Student: What surface does the binder cover on this target, a hydrogenase maturation protease from Candidatus Firestonebacteria?

The target sequence: MKEKKAVIIGIGSVLRKDDALGVRIVEVFEKKKSFGKKARLVCGDISGLDILKYFEKDVKVIVIDAADMKLPLGTVKAFKPEEIITKIEGPSGSTHGFNLTHTLEIAKSLNMADSIVIIGVQPDDASFGLELSKEIRILFPRIVKETAKIITALL

The starting minibinder, 91 residues long: MTDEERKALARAEAAQEIKDIRAQHKSNLETLAFLHQMLIDLVDNSGASEEDKAAQKADVDRRVAQAERMLNGWDPEMIQGVREDLARQLQ

Here is the predicted structure of the unmutated complex.
Amino acid sequence: MKEKKAVIIGIGSVLRKDDALGVRIVEVFEKKKSFGKKARLVCGDISGLDILKYFEKDVKVIVIDAADMKLPLGTVKAFKPEEIITKIEGPSGSTHGFNLTHTLEIAKSLNMADSIVIIGVQPDDASFGLELSKEIRILFPRIVKETAKIITALL
Amino acid sequence: MTDEERKALARAEAAQEIKDIRAQHKSNLETLAFLHQMLIDLVDNSGASEEDKAAQKADVDRRVAQAERMLNGWDPEMIQGVREDLARQLQ
């Protein structure tokens, strides 16, 4: 009997303040042992195609990333890959001419996942720094709670 | 900061961007090779017949070749544009 329903991947640069939001959120889930056996949790400064090493068929692949959605700070939204390909640019997605949109197109071409959901979190400041920005730190408990709520609805 | 110092900083930044783009492209190709083998291993470890496995591996090969073309189509044009911009700035 298959218990795992999702792989949850938090990405972003931990050297660039709010760009680390995906990593920071999944770190909380790891500490709290969120979702039990229903989800595998993965996080780190994962760039380019390397994220695809964690994609699986037969489960939902959920990627959490900081994304400039032009929304209020700390807003959390879920997207399908086709919604991102058109207009969403995240701080981590623009580095060195390669981004999450390109990675998702490769994943589709390789048929590496049946279901992909992107959870974007609106950052305040993605400049160099080891900590989340002040405004995002204030909002962070709510961000974690809303992200967990979205994930639970997806499981 | 003088105009010469500003130009020197811009050249250094452009040179670093070119290096980062090339490194990312190389890294992506290495990862694609890893994914190719991983996908082949998944087929080999399936319960499919040997005839079905052969067909599925041929499909993996075709999809990886397409993915490689997609990667090369994005990075070569990016690298060329950055190289041309750098050359203009350094003259």

Tutor: Two binder helices lie across a largely hydrophobic patch formed by the target's Leu49, Leu52, Phe98, Ile106 and Leu110, bordered by its charged Asp50, Lys53 and Glu105. All structures here are predicted, and every outcome is computed from them rather than measured.

Student: The first trial makes N28I and R63M in the binder. Is it predicted to bind more strongly than the incumbent, our best design so far?

Tutor: No, far more weakly, with no reliable placement on the target. In the incumbent, binder Asn28 and Arg63 hydrogen-bond to the backbone of target Leu49 and Ser109, respectively. Neither hydrophobic replacement can do that, though their effects cannot be separated.

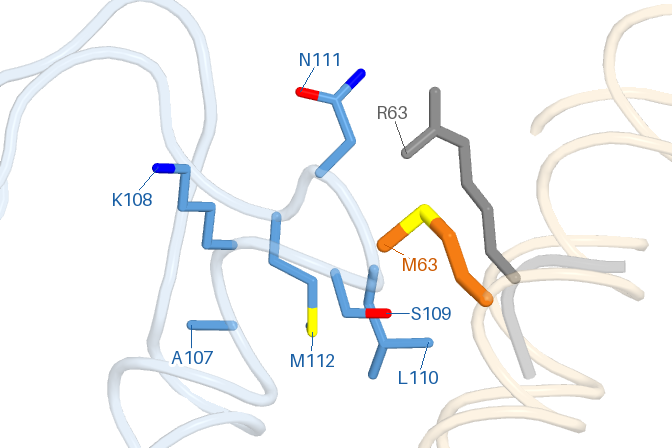
R63M laid onto the earlier pose near target Ser109, Leu110 and Asn111, with the old side chain gray, the new one orange and target residues blue. These views use one predicted model apiece and draw its polar contacts as dashes; the text follows the consensus of the predictions, so the two can differ.

Student: How would you summarise the consequence of D20W with Q66L?

Tutor: Greatly reduced predicted binding, again without a dependable pose. Binder Asp20 has no consistent target contact, and Gln66 only grazes target Ser109. Both positions become hydrophobic, but such sparse contacts do not explain the loss.

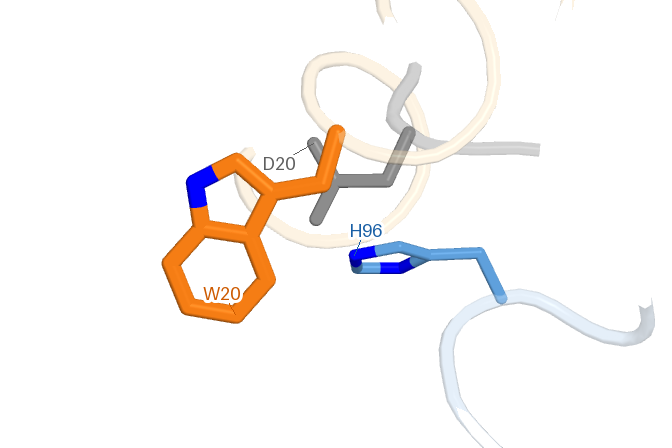
D20W laid onto the earlier pose, with target His96.

Student: Do A67S and M70L disrupt association?

Tutor: Yes, predicted association is severely disrupted, and the pose is uncertain. On the binder's second helix, Ala67 nestles against target Ile106 and Leu110, while Met70 lies along Glu105 and Ile106. A hydroxyl may suit that greasy spot poorly, or branched leucine may fit less well than flexible methionine.

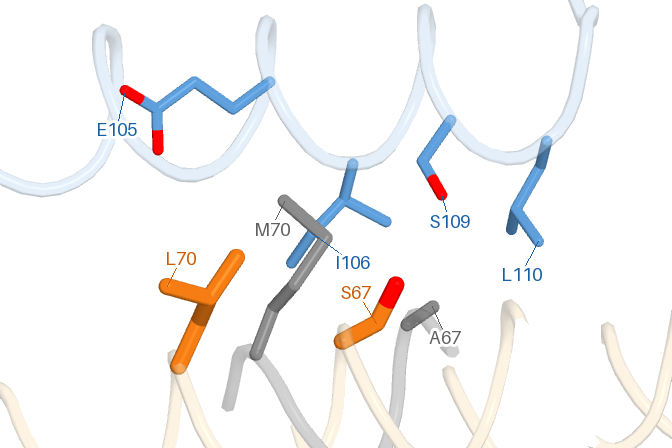
A67S and M70L with target Glu105, Ile106, Ser109 and Leu110.

Student: Is the N45E and E51A variant expected to be a stronger binder?

Tutor: Yes, stronger, and it becomes the incumbent. Neither position has a persistent target contact before or after, so any effect is presumably indirect. Elsewhere, binder Met38 and Leu42 gain contact with target Phe55, and Thr31 with Lys53, while binder Leu35 loses Met112 and Leu39 loses Leu110.

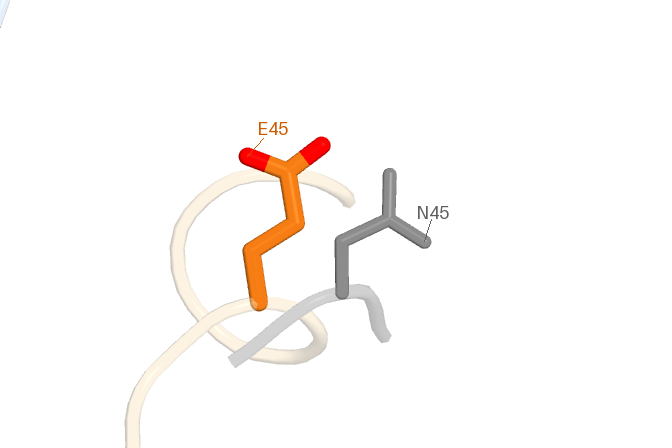
N45E, with no target residue close enough to be drawn.

Student: What is the consequence of adding T31V and Q66F?

Tutor: Much reduced binding is predicted. Binder Thr31, on the first helix, hydrogen-bonds to target Asp50 between Leu49 and Lys53. Valine touches all three but lacks the hydroxyl, plausibly leaving the carboxylate without a partner. Binder Phe66 meets target Ser109 more fully than glutamine does, but the Phe55 contacts disappear.

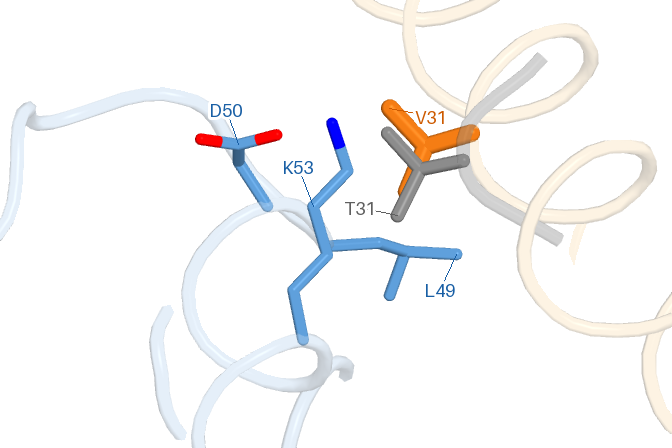
T31V with target Leu49, Asp50 and Lys53.

Student: Do L39Q and L71I disrupt association?

Tutor: No, the model has association promoted, so both substitutions join the incumbent. Binder Leu39 rests against target Met112, whereas glutamine hydrogen-bonds to the backbone of Leu110. Binder Leu71 touches target Leu49, Phe98 and Ile106; isoleucine keeps only Ile106. Meanwhile binder Gln24 gains Phe98, Met78 gains Phe98 and His96, and Arg63 gives up its bond to Ser109. The new hydrogen bond or the repacking could account for the improvement.

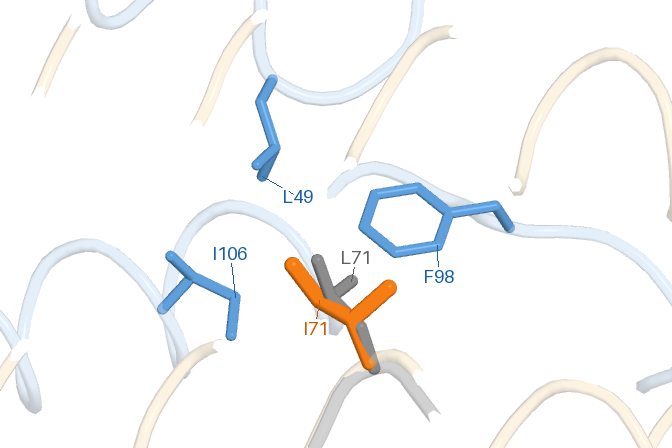
L71I with target Leu49, Phe98 and Ile106.

Student: Do M78N and D85Y make a stronger binder?

Tutor: No, a far weaker one in the prediction. Binder Met78 spreads over target His96, Gly97, Phe98 and His102; the shorter asparagine reaches only Gly97, hydrogen-bonding to its backbone. Binder Asp85 bonds to His96, while tyrosine finds no stable partner. Binder Gly81 and Val82 also lose His96, suggesting that the hold on this target loop loosens.

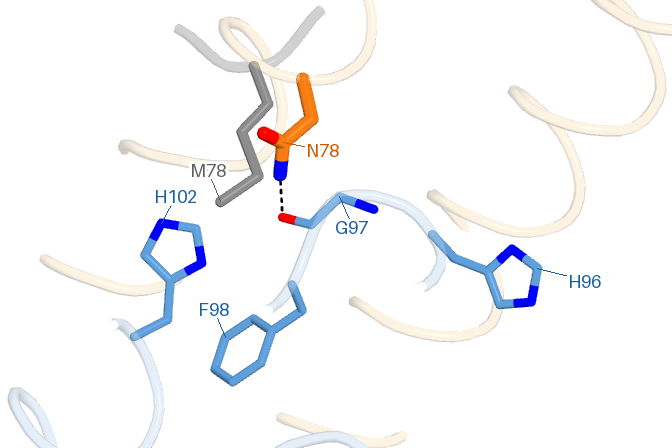
M78N with target His96, Gly97, Phe98 and His102.

Student: Can you summarise the effect of E17Y with W74Y?

Tutor: Reduced predicted binding. Binder Trp74 spans target Phe98, His102, Glu105 and Ile106, and the smaller tyrosine holds none of them steadily. Binder Glu17 just brushes target Ser94 and His96, whereas Tyr17 reaches Ser13, Leu15, Arg16 and Phe128. That new patch apparently fails to make up for the tryptophan's coverage and for lost contacts with target Leu110.

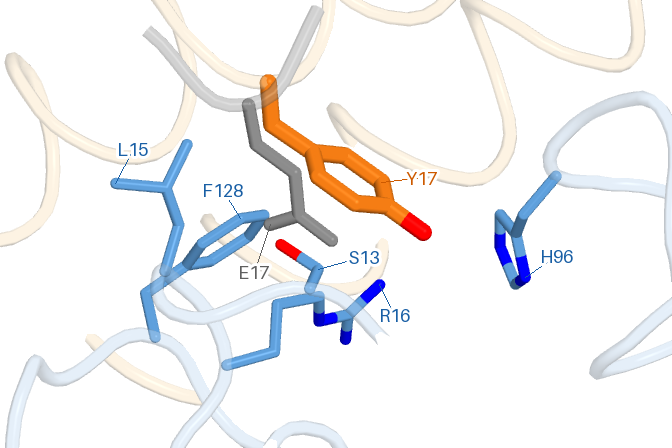
E17Y, with the old binder laid onto the new pose, near target Ser13, Leu15, Arg16, His96 and Phe128.

Student: Do L42M and M70P disrupt association?

Tutor: Yes, severely, according to the prediction. Binder position 42 has no lasting target contact with either side chain. Proline at 70 loses methionine's contact with target Glu105 and hardly reaches Ile106. It also lacks the backbone NH that a helix needs, so it may distort the second helix.

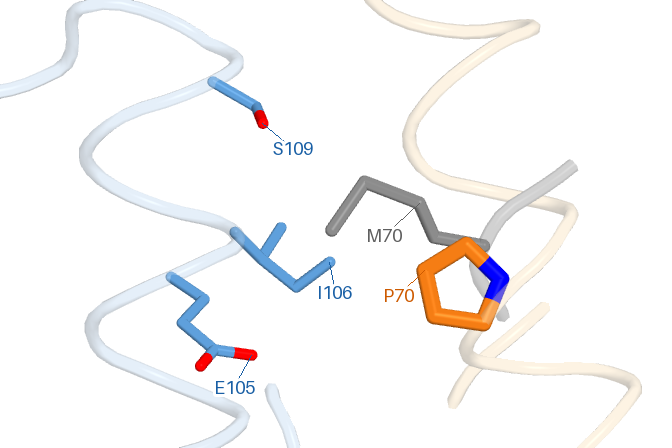
M70P with target Glu105, Ile106 and Ser109.

Student: Is the F34Q and M70V variant predicted to bind more strongly?

Tutor: No, more weakly. Binder Phe34 lies against target Lys53, and glutamine keeps that contact while adding a hydrogen bond. Binder Val70 still touches target Glu105 and Ile106, as methionine does. The cost may lie elsewhere: binder Gln24 and Asn28 lose their hydrogen bonds to target Ser47 and Leu49.

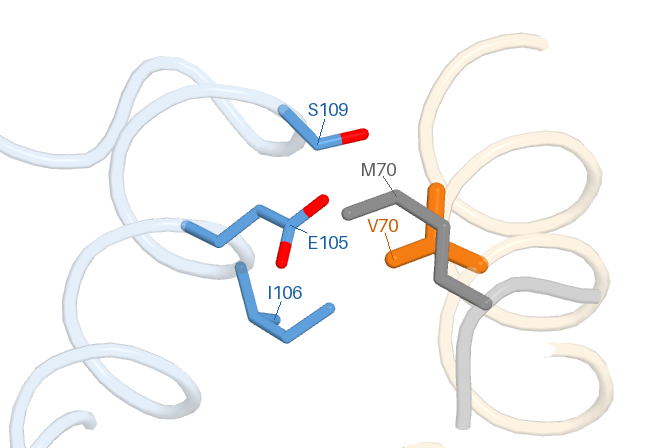
M70V with target Glu105, Ile106 and Ser109.

Student: What is the consequence of F34I with L35G?

Tutor: Sharply reduced predicted binding, with no trustworthy pose. In the incumbent, binder Phe34 meets target Lys53 and Leu35 meets Leu52. Glycine removes that leucine's hydrophobic side chain and tends to destabilise helices, making it a likely cause, though the isoleucine may contribute.

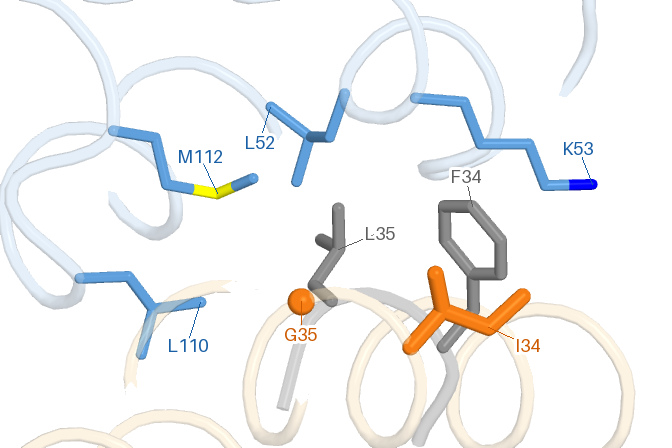
L35G and F34I with target Leu52, Lys53, Leu110 and Met112.

Student: Do T31H and V82Q disrupt association?

Tutor: Yes, predicted association suffers greatly. Binder His31 touches target Leu49 and Asp50 but loses threonine's hydrogen bond to Asp50 and its contact with Lys53. Valine misses that bond too, which hints that the hydroxyl matters. Binder Gln82 also drops valine's contact with target His96, and Met78 slips off His96, Phe98 and His102.

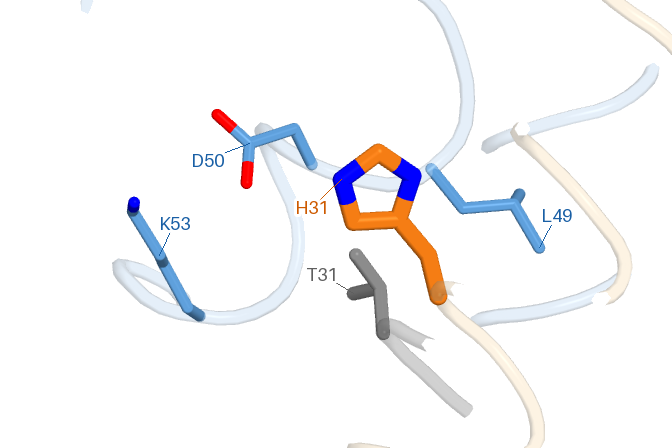
T31H with target Leu49, Asp50 and Lys53.

Student: Do R63N and I71F give a stronger binder?

Tutor: No, the modelled binding is far weaker, and the pose shifts. Binder Arg63 now hydrogen-bonds to target Asn111; asparagine bonds to the Ser109 backbone instead. Binder Phe71 meets target Leu49 in place of isoleucine's Ile106, and contacts with Phe98 and Leu110 are lost elsewhere. The ring may be too bulky where leucine and isoleucine both fit.

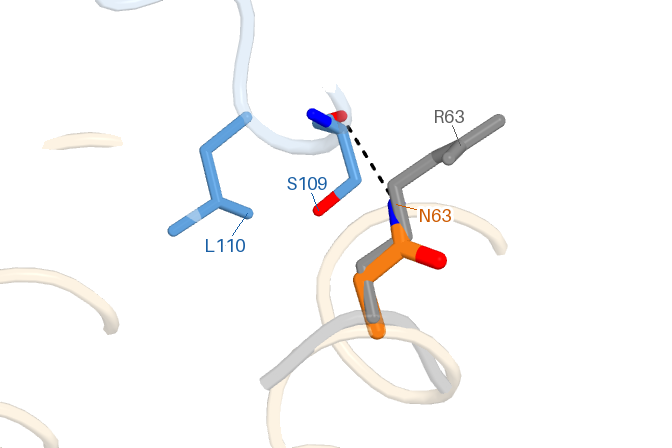
R63N, with the old binder laid onto the new pose, near target Ser109 and Leu110.

Student: How would you summarise F34S with D85T?

Tutor: Predicted binding is essentially unaltered, so the incumbent stays. Binder Ser34 gives up phenylalanine's contact with target Lys53, while Thr85 preserves aspartate's hydrogen bond to His96. That suggests the ring is dispensable and position 85 needs no charge, although new contacts could mask a cost: binder Glu17 bonds to His96, and Met38 regains target Phe55.

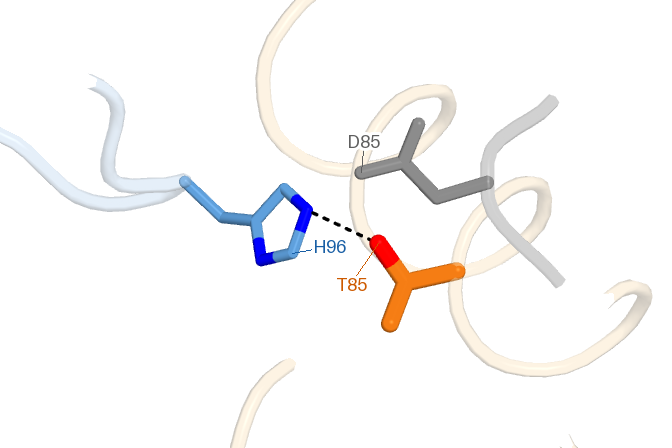
D85T with target His96.

Student: Do N28D and M70Q disrupt association?

Tutor: Yes, association is predicted to weaken. Binder Asp28 retains asparagine's hydrogen bond to the target's Leu49 backbone but loses Phe98. Binder Gln70 keeps Ile106 and trades Glu105 for a bond to Ser109. Binder Gln24 and Trp74 also leave Phe98, so added charge or polarity may sit badly beside this hydrophobic patch.

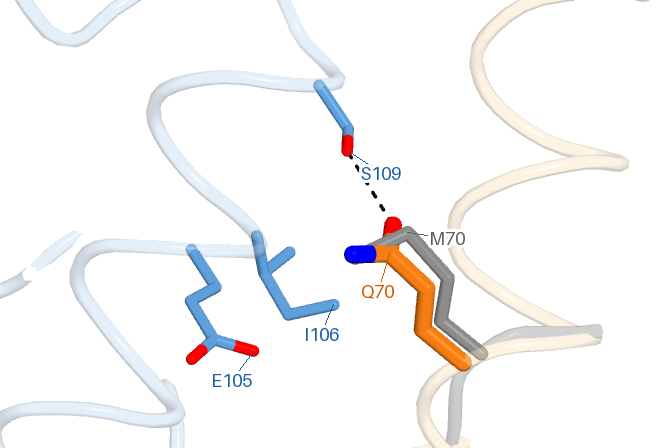
M70Q with target Glu105, Ile106 and Ser109.

Student: Is the D59Y and W74N variant a stronger binder?

Tutor: No, it is expected to be far weaker. Binder Asp59 has no regular target contact, and tyrosine only skims Ser109. Binder Asn74 merely grazes target Gly97, Phe98 and His102, losing tryptophan's reach to Glu105 and Ile106. As with tyrosine at 74, a smaller side chain seems unable to cover that surface.

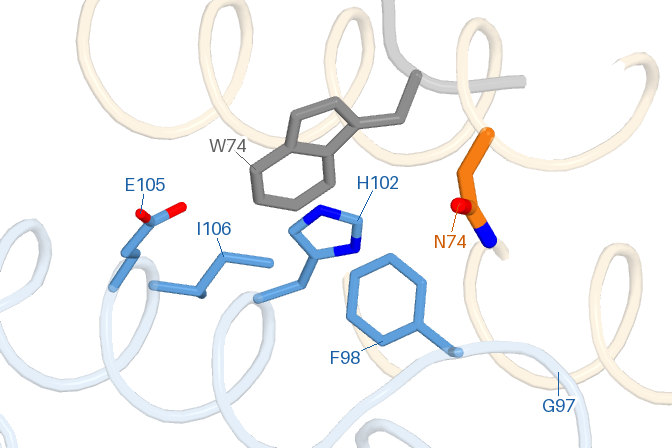
W74N with target Gly97, Phe98, His102, Glu105 and Ile106.

Student: Which design comes out best overall?

Tutor: The one carrying N45E, E51A, L39Q and L71I. Its predicted binding is far better than the starting design's, and its interface is modelled with confidence.

Its sequence: MTDEERKALARAEAAQEIKDIRAQHKSNLETLAFLHQMQIDLVDESGASEADKAAQKADVDRRVAQAERMINGWDPEMIQGVREDLARQLQ

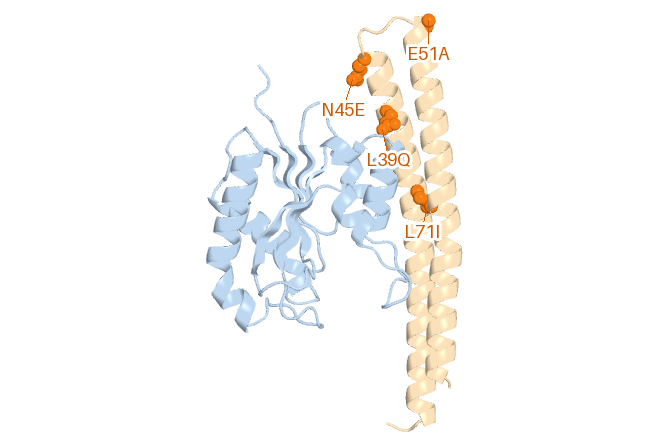
The final complex, with the target pale blue, the binder pale orange and side chains that differ from the start as orange spheres.

Student: So what does this target want from a binder?

Tutor: Every trial pairs substitutions, so individual roles are inferences. The predictions favor hydrophobic coverage of target Phe98, Ile106 and Leu110: on the binder, a large tryptophan at 74, flexible methionines at 70 and 78, a small alanine at 67 and an aliphatic residue such as isoleucine at 71. Binder Leu32 and Leu35 extend that coverage along target Leu110 and Leu52.

Around it, they favor well-placed hydrogen bonds: binder Asn28 and Gln39 to the backbone of target Leu49 and Leu110, Thr31 to Asp50, and Arg63 to Asn111. Target His96 appears well served by binder Val82 and a short polar residue, aspartate or threonine, at 85. Binder position 34 looks more forgiving.

The predictions argue against shrinking binder Trp74 or Met78, removing the hydroxyl at 31, placing aromatic rings at 71 or 85, and putting glycine or proline into the contacting helices.